# A nanobody at a proline-marked site on a (2Fe-2S)-binding protein

A proline in a helix, flanked in sequence by methionine and leucine, marks this site on a (2Fe-2S)-binding protein from Actinomycetes. Acidic side chains and proline-bearing loops complete the surface. Every structure and effect on binding described here comes from computation rather than experiment.

Target sequence: MPTVTFVSIDGSRHTADARVGESVMAAAVRNGVPGIIGECGGNASCATCHVYVGEDFMPLVGPPGDLEDDMLDLAVSDRRPTSRLSCQISVTDALNGLAVETPKEQP

Starting nanobody: QVQLQESGGGLVQAGGSLRLSCAASGSDLNIYAMGWYRQAPGKQRELVAAILNSGRTYYANSVKGRFTISRDNAANTVYLQMNSLKPEDTAVYYCNVYTIVDGRYLKEYWGQGTQVTVSS

Predicted starting complex, target first:
Amino acid sequence: MPTVTFVSIDGSRHTADARVGESVMAAAVRNGVPGIIGECGGNASCATCHVYVGEDFMPLVGPPGDLEDDMLDLAVSDRRPTSRLSCQISVTDALNGLAVETPKEQP
Amino acid sequence: QVQLQESGGGLVQAGGSLRLSCAASGSDLNIYAMGWYRQAPGKQRELVAAILNSGRTYYANSVKGRFTISRDNAANTVYLQMNSLKPEDTAVYYCNVYTIVDGRYLKEYWGQGTQVTVSS
Repeated sequence: MPTVTFVSIDGSRHTADARVGESVMAAAVRNGVPGIIGECGGNASCATCHVYVGEDFMPLVGPPGDLEDDMLDLAVSDRRPTSRLSCQISVTDALNGLAVETPKEQP
Repeated sequence: QVQLQESGGGLVQAGGSLRLSCAASGSDLNIYAMGWYRQAPGKQRELVAAILNSGRTYYANSVKGRFTISRDNAANTVYLQMNSLKPEDTAVYYCNVYTIVDGRYLKEYWGQGTQVTVSS
């Protein structure tokens, strides 16, 4: 199973087993990772699953699509080039070991 | 806008070598990452190798030890040295560049693709 590591601003780490084909948010919620809410159920209509993708994985993850890009602009005040909604990142074998940072505040 | 100029593809026999290059030019060249994808007929496009502005690199498992990515930061040019080529490396290879816009956004650019054909 691929693994995803969630790093909080205090440096604490939560490593979750993920299933190929599920979203990074779904893996976080299933594993009880703090700071990932997914208030809209993963439809990219809110930003409560916002993460910063680890820079090493940005070529694999890629930039957000148009809908997600708009939502990040509307709802995320501390948007960075690595910002993604974790509900829009599908787990693949290539993403094994993916690290993301959870923001201090979800919108 | 960013323009990408690819070169170096062609026909080569198995066990041979090719070197791909891709030069990025244009305004707003705040490059975050440069890399190469490939797509064989009937298959999905896959990331082959990438190099970040930090110098860190990524390689697909299928090419590790055979391919080397490098970049010339002054020329905004990325290279892919492909050694020990196999028929399964046959694909169209695409240059890919991410730039940072306004300190907040990634913008993605693609080359037109260059054919690499490895004969058995």

Numbering runs sequentially along each chain, not by an antibody scheme. The binder's framework and CDR2 initially surround target P59 and L60, CDR1 meets target E55 and M58, and CDR3 reaches target P63, D73, R79 and P81. All mutations are in the binder, and each variant is built on and compared with the incumbent, the best design so far.

## 1. Y32F/Y105R/L106M

Y32F in CDR1, with Y105R/L106M in CDR3, is predicted to improve binding. F32 still lies against target E55 and M58 but loses the hydrogen bond to E55's backbone. R105 trades tyrosine's contacts with target D73 and R79 for salt bridges to D69 and D73, despite the like charge of R79 nearby. M106 keeps leucine's contact with target P81 and adds M58 and P63. Charge pairing and broader packing may both contribute. This variant becomes the incumbent.

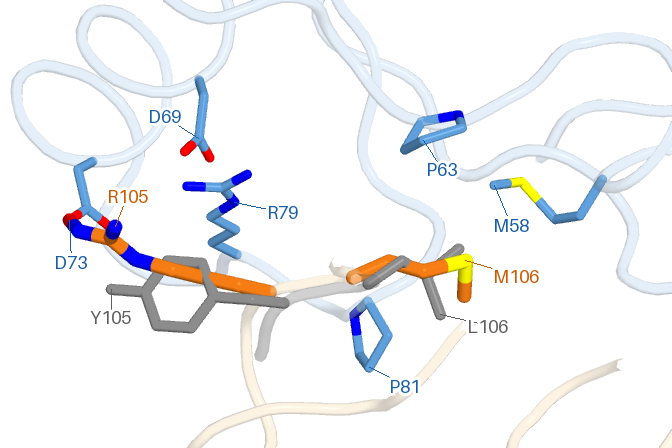
Y105R/L106M, with old side chains in gray, new ones in orange, and target M58, P63, D69, D73, R79 and P81 in blue. The close-ups each come from a single predicted structure, whose polar contacts are dashed; the text goes by what most predictions agree on, which may be fewer bonds.

## 2. N30D

N30D leaves predicted binding essentially unchanged. Neither side chain at this CDR1 position makes a lasting contact with the target, so the new charge apparently goes unfelt. N30 stays.

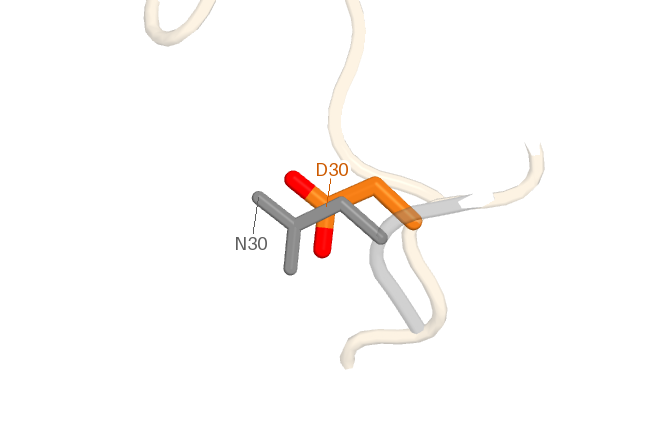
N30D, with no target residue close enough to draw.

## 3. F32Y/R56Y/Y98K

The F32Y/R56Y/Y98K variant is predicted to bind much more weakly, and cannot be placed reliably on the target. It removes CDR2's salt bridge to target D56 and puts a charge where CDR3's Y98 lay against target P63. Lysine may suit that nonpolar ring poorly, but the three effects cannot be separated. The incumbent stands.

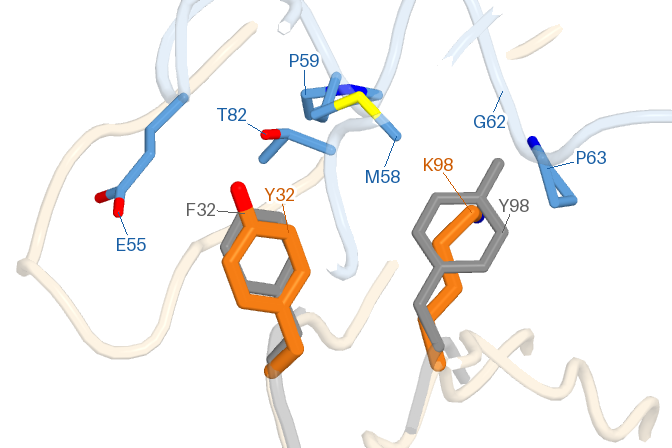
F32Y and Y98K near target E55, M58, P59 and P63.

## 4. F32R

F32R is predicted to impair binding. Arginine forms a salt bridge with target E55 but gives up the ring's packing on E55 and M58. Elsewhere, binder L52 gains contact with target D56, while binder L47 loses target P59. The ion pair seems a poor exchange for the packing, and F32 is kept.

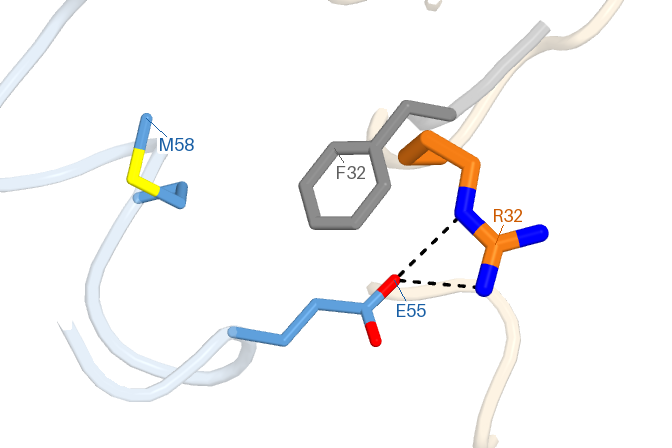
F32R beside target E55 and M58.

## 5. F32Y/L52Y/R105Y

Together, F32Y/L52Y/R105Y are predicted to diminish binding. Y32 regains its hydrogen bond to the backbone of target E55. In CDR2, Y52 keeps contact with target P59 and adds packing and a backbone hydrogen bond at D56. Y105 returns to target D73 and R79, forfeiting both salt bridges. That loss may outweigh the new hydrogen bonds, though it is not tested alone. The variant is dropped.

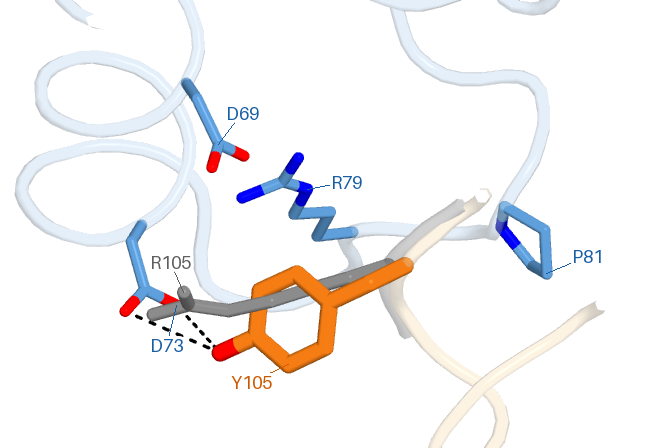
R105Y among target D69, D73, R79 and P81.

## 6. R56K

With R56K, predicted binding is about the same. Lysine reproduces both arginine's packing and its salt bridge with target D56, suggesting that the two cations are interchangeable here. The incumbent keeps R56.

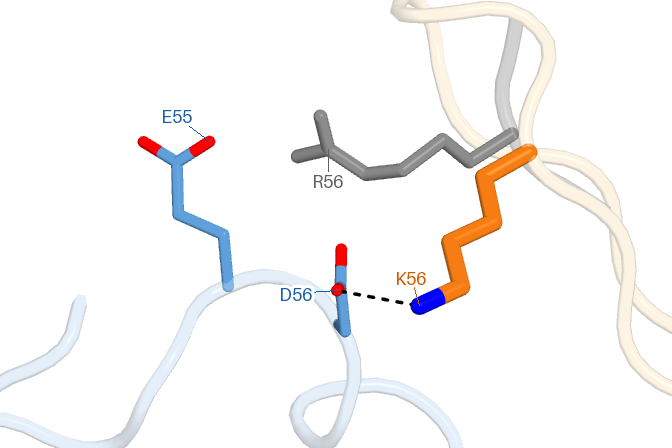
R56K beside target E55 and D56.

## 7. F32Y/Y58F/I100L

F32Y/Y58F/I100L is predicted to bind more weakly. Y32 again hydrogen-bonds to the backbone of target E55, and CDR3's L100 touches target P81 as isoleucine did. In CDR2, F58 no longer rests steadily on target L60. This is the visible loss, although any of the mutations could contribute. None is retained.

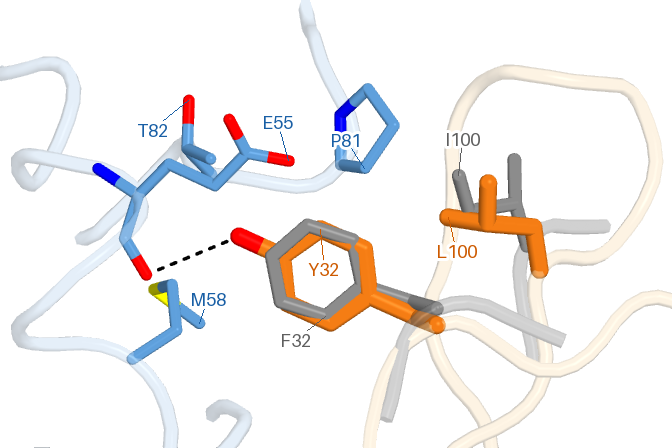
F32Y and I100L near target E55, M58 and P81.

## 8. R56N

R56N is predicted to boost binding. A hydrogen bond to target D56 replaces the salt bridge. Exposed ion pairs often yield little once water is displaced and a long side chain immobilized, so a short, neutral partner may be more economical than arginine or lysine. This variant is the new incumbent.

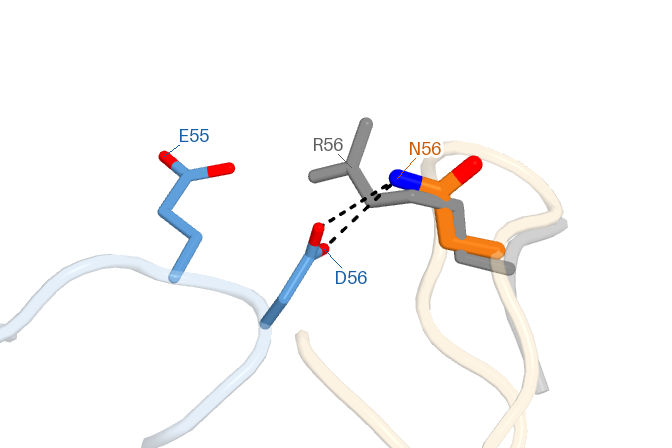
R56N beside target E55 and D56.

## 9. F32L/I100L/R104S

F32L/I100L/R104S is predicted to impair binding severely, and no dependable binding arrangement emerges. In the incumbent, CDR3's R104 forms a salt bridge with target D73, hydrogen-bonds to the backbone of V76 and S77, and uses its own backbone to bond with target R79. Serine is too short and uncharged to copy the side-chain network, but losing the ring at binder position 32 could also matter. The variant is set aside.

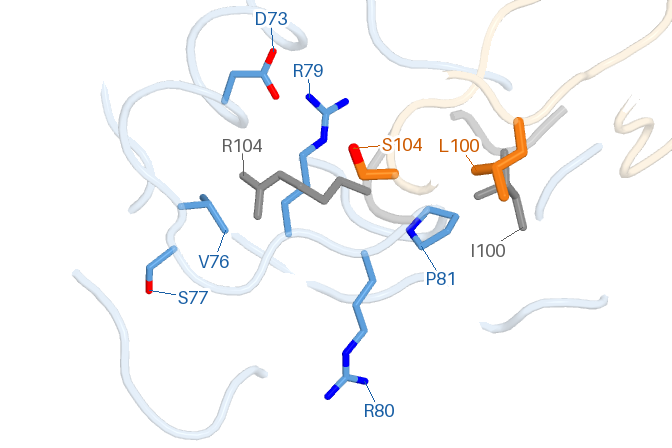
R104S and I100L near target D73, V76, S77, R79 and P81.

## 10. F32W

The F32W variant is predicted to bind more weakly. Tryptophan preserves the packing on target E55 and M58 and also reaches P59. These contacts do not explain the decline; perhaps the larger ring fits less comfortably. F32 remains.

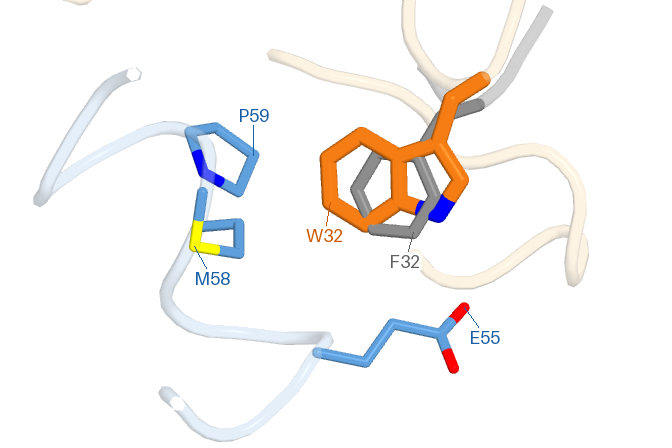
F32W against target E55, M58 and P59.

## 11. F32P

F32P is predicted to diminish binding sharply. Proline holds neither target E55 nor M58, and as with arginine here, binder L47 loses target P59 while binder L52 gains target D56. Besides removing the aromatic surface, proline may distort CDR1. The incumbent is unchanged.

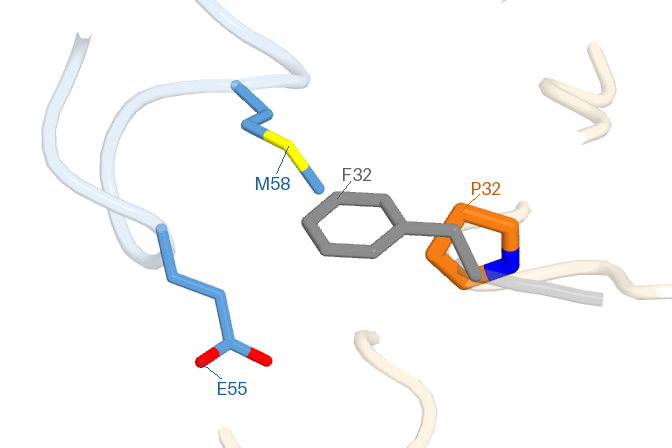
F32P near target E55 and M58.

## 12. K107Y

For K107Y, in CDR3, the prediction is much weaker binding, with no trustworthy placement on the target. The lysine only grazes target D69, so direct contact hardly accounts for the size of the effect. Its charge may complement the acidic patch, or tyrosine may disturb the loop. K107 is kept.

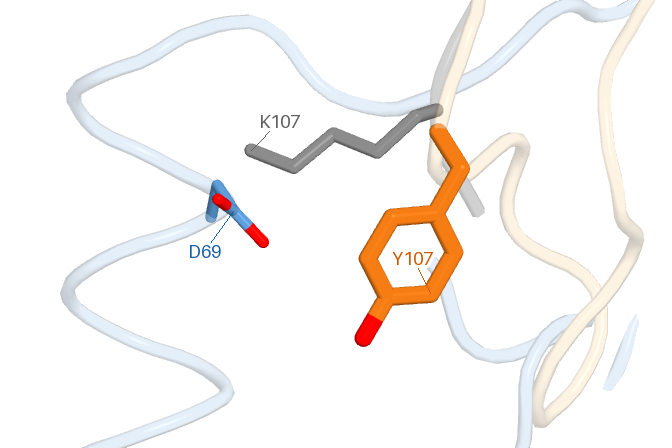
K107Y, laid onto the earlier design's pose, near target D69.

## 13. L52P/Y58F/I100F

The combination L52P/Y58F/I100F is predicted to impair binding. P52 leaves target E55 and P59 for D56. F58 this time keeps target L60, and F100 adds target E55 to P81. Binder S54 and R104 gain contacts, but F32, L47 and Y98 lose theirs with target E55, P59 and P63, respectively. The interface appears to shift at the expense of its central packing, and the mutations are discarded.

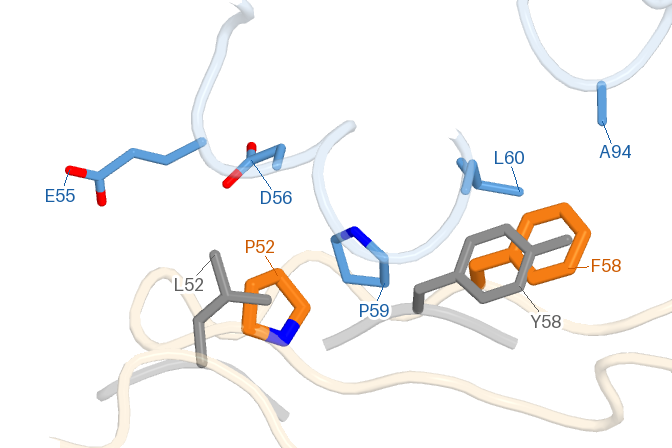
L52P/Y58F near target E55, D56, P59 and L60.

## 14. L52F

L52F alone is predicted to diminish binding greatly, leaving the binder's position uncertain. Leucine fits against target E55 and P59, where a rigid ring may sit badly. Size is probably not the whole explanation, since tyrosine is accommodated in variant 5, where it adds a hydrogen bond. L52 stays.

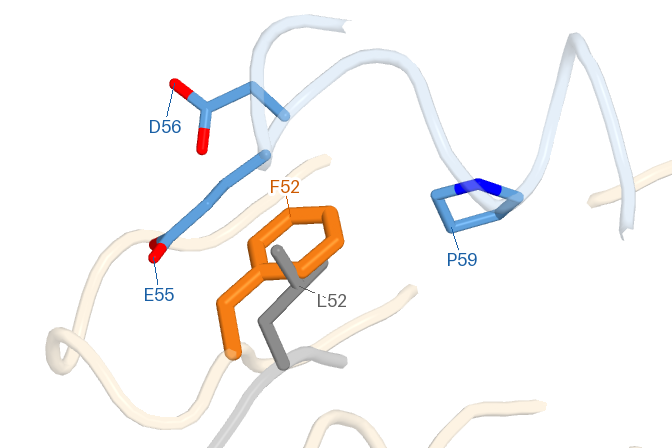
L52F near target E55, D56 and P59.

## 15. A33M

A33M, in CDR1, is predicted to improve binding. Alanine makes no persistent target contact, and methionine just brushes target P59. So light a touch explains little, though the flexible side chain may fill space beside the proline or support neighboring binder residues. The variant takes over as incumbent.

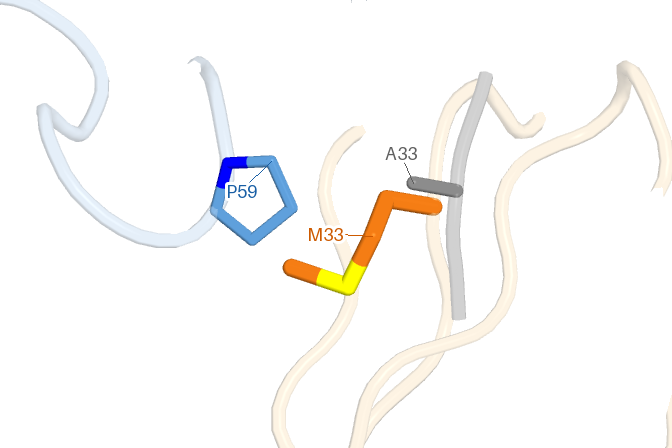
A33M beside target P59.

## 16. L52R/Y98W/R105S

L52R/Y98W/R105S is predicted to bind far more weakly. R52 gains salt bridges to target E55 and D56 and a hydrogen bond to E55's backbone, but leaves P59. W98 keeps the packing on target P59, G62 and P63 and adds M58, yet loses tyrosine's hydrogen bond to the P59 backbone. S105 gives up the salt bridge to target D69. The gains apparently cannot offset these losses, whose individual weights are unknown. The incumbent holds.

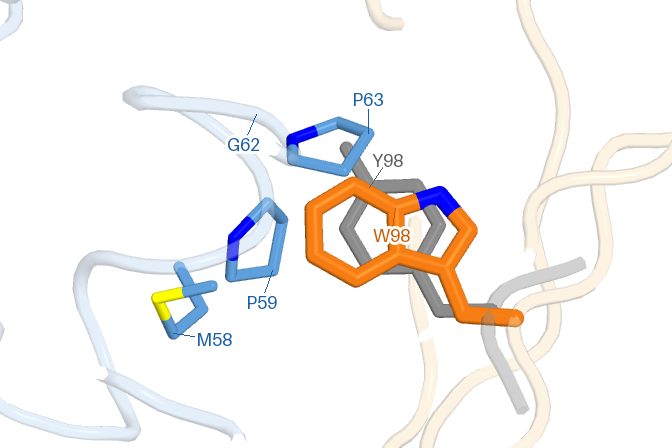
Y98W against target M58, P59, G62 and P63.

## 17. F32K/Y58F/R105Q

F32K/Y58F/R105Q is predicted to impair binding greatly, and yields no convincing complex. It removes the ring that meets target E55 and M58, the hydroxyl of the residue lying on target L60, and a charge paired with target D69. Any of these could contribute, and none of the mutations is carried forward.

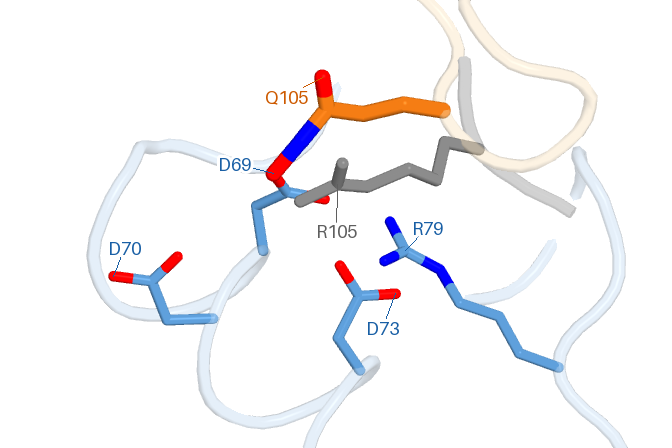
R105Q near target D69, D70, D73 and R79.

## The resulting design

Variant 15 is the best overall. It carries Y32F/A33M/R56N/Y105R/L106M and is predicted to bind much more tightly than the starting nanobody, through a confidently modelled interface.

Final sequence: QVQLQESGGGLVQAGGSLRLSCAASGSDLNIFMMGWYRQAPGKQRELVAAILNSGNTYYANSVKGRFTISRDNAANTVYLQMNSLKPEDTAVYYCNVYTIVDGRRMKEYWGQGTQVTVSS

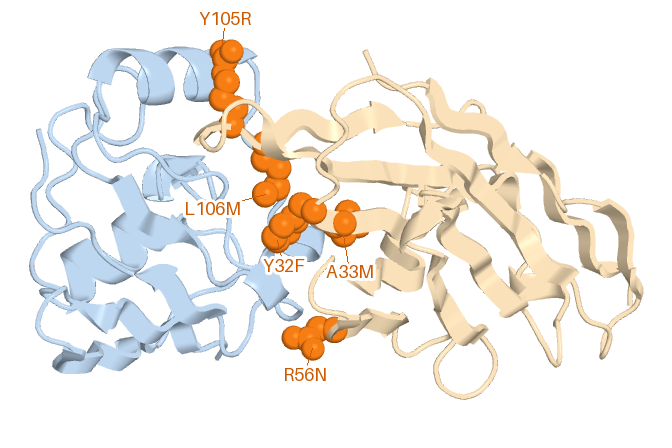
The final complex, with the target pale blue, the binder pale orange and the side chains that differ from the start as orange spheres.

## What this target wants

The predictions favor close nonpolar packing around target P59. Binder L47, A50 and L52 enclose its ring, M33 sits alongside, and Y37 and Y98 hydrogen-bond to its backbone. Phenylalanine at binder position 32 suits target E55 and M58 better than arginine, tryptophan or proline. Binder Y58 covers target L60, while Y98, I100 and M106 cover the loop prolines, target P63 and P81, although these choices are never tested singly.

Positive charge appears most useful in CDR3, where binder R104 pairs with target D73, and R105 and K107 with target D69. Opposite target D56, the predictions prefer neutral asparagine at binder position 56 to either cation.

They disfavor stripping charge from that CDR3 cluster, replacing binder L52, and trading packing near target M58 and P59 for extra salt bridges.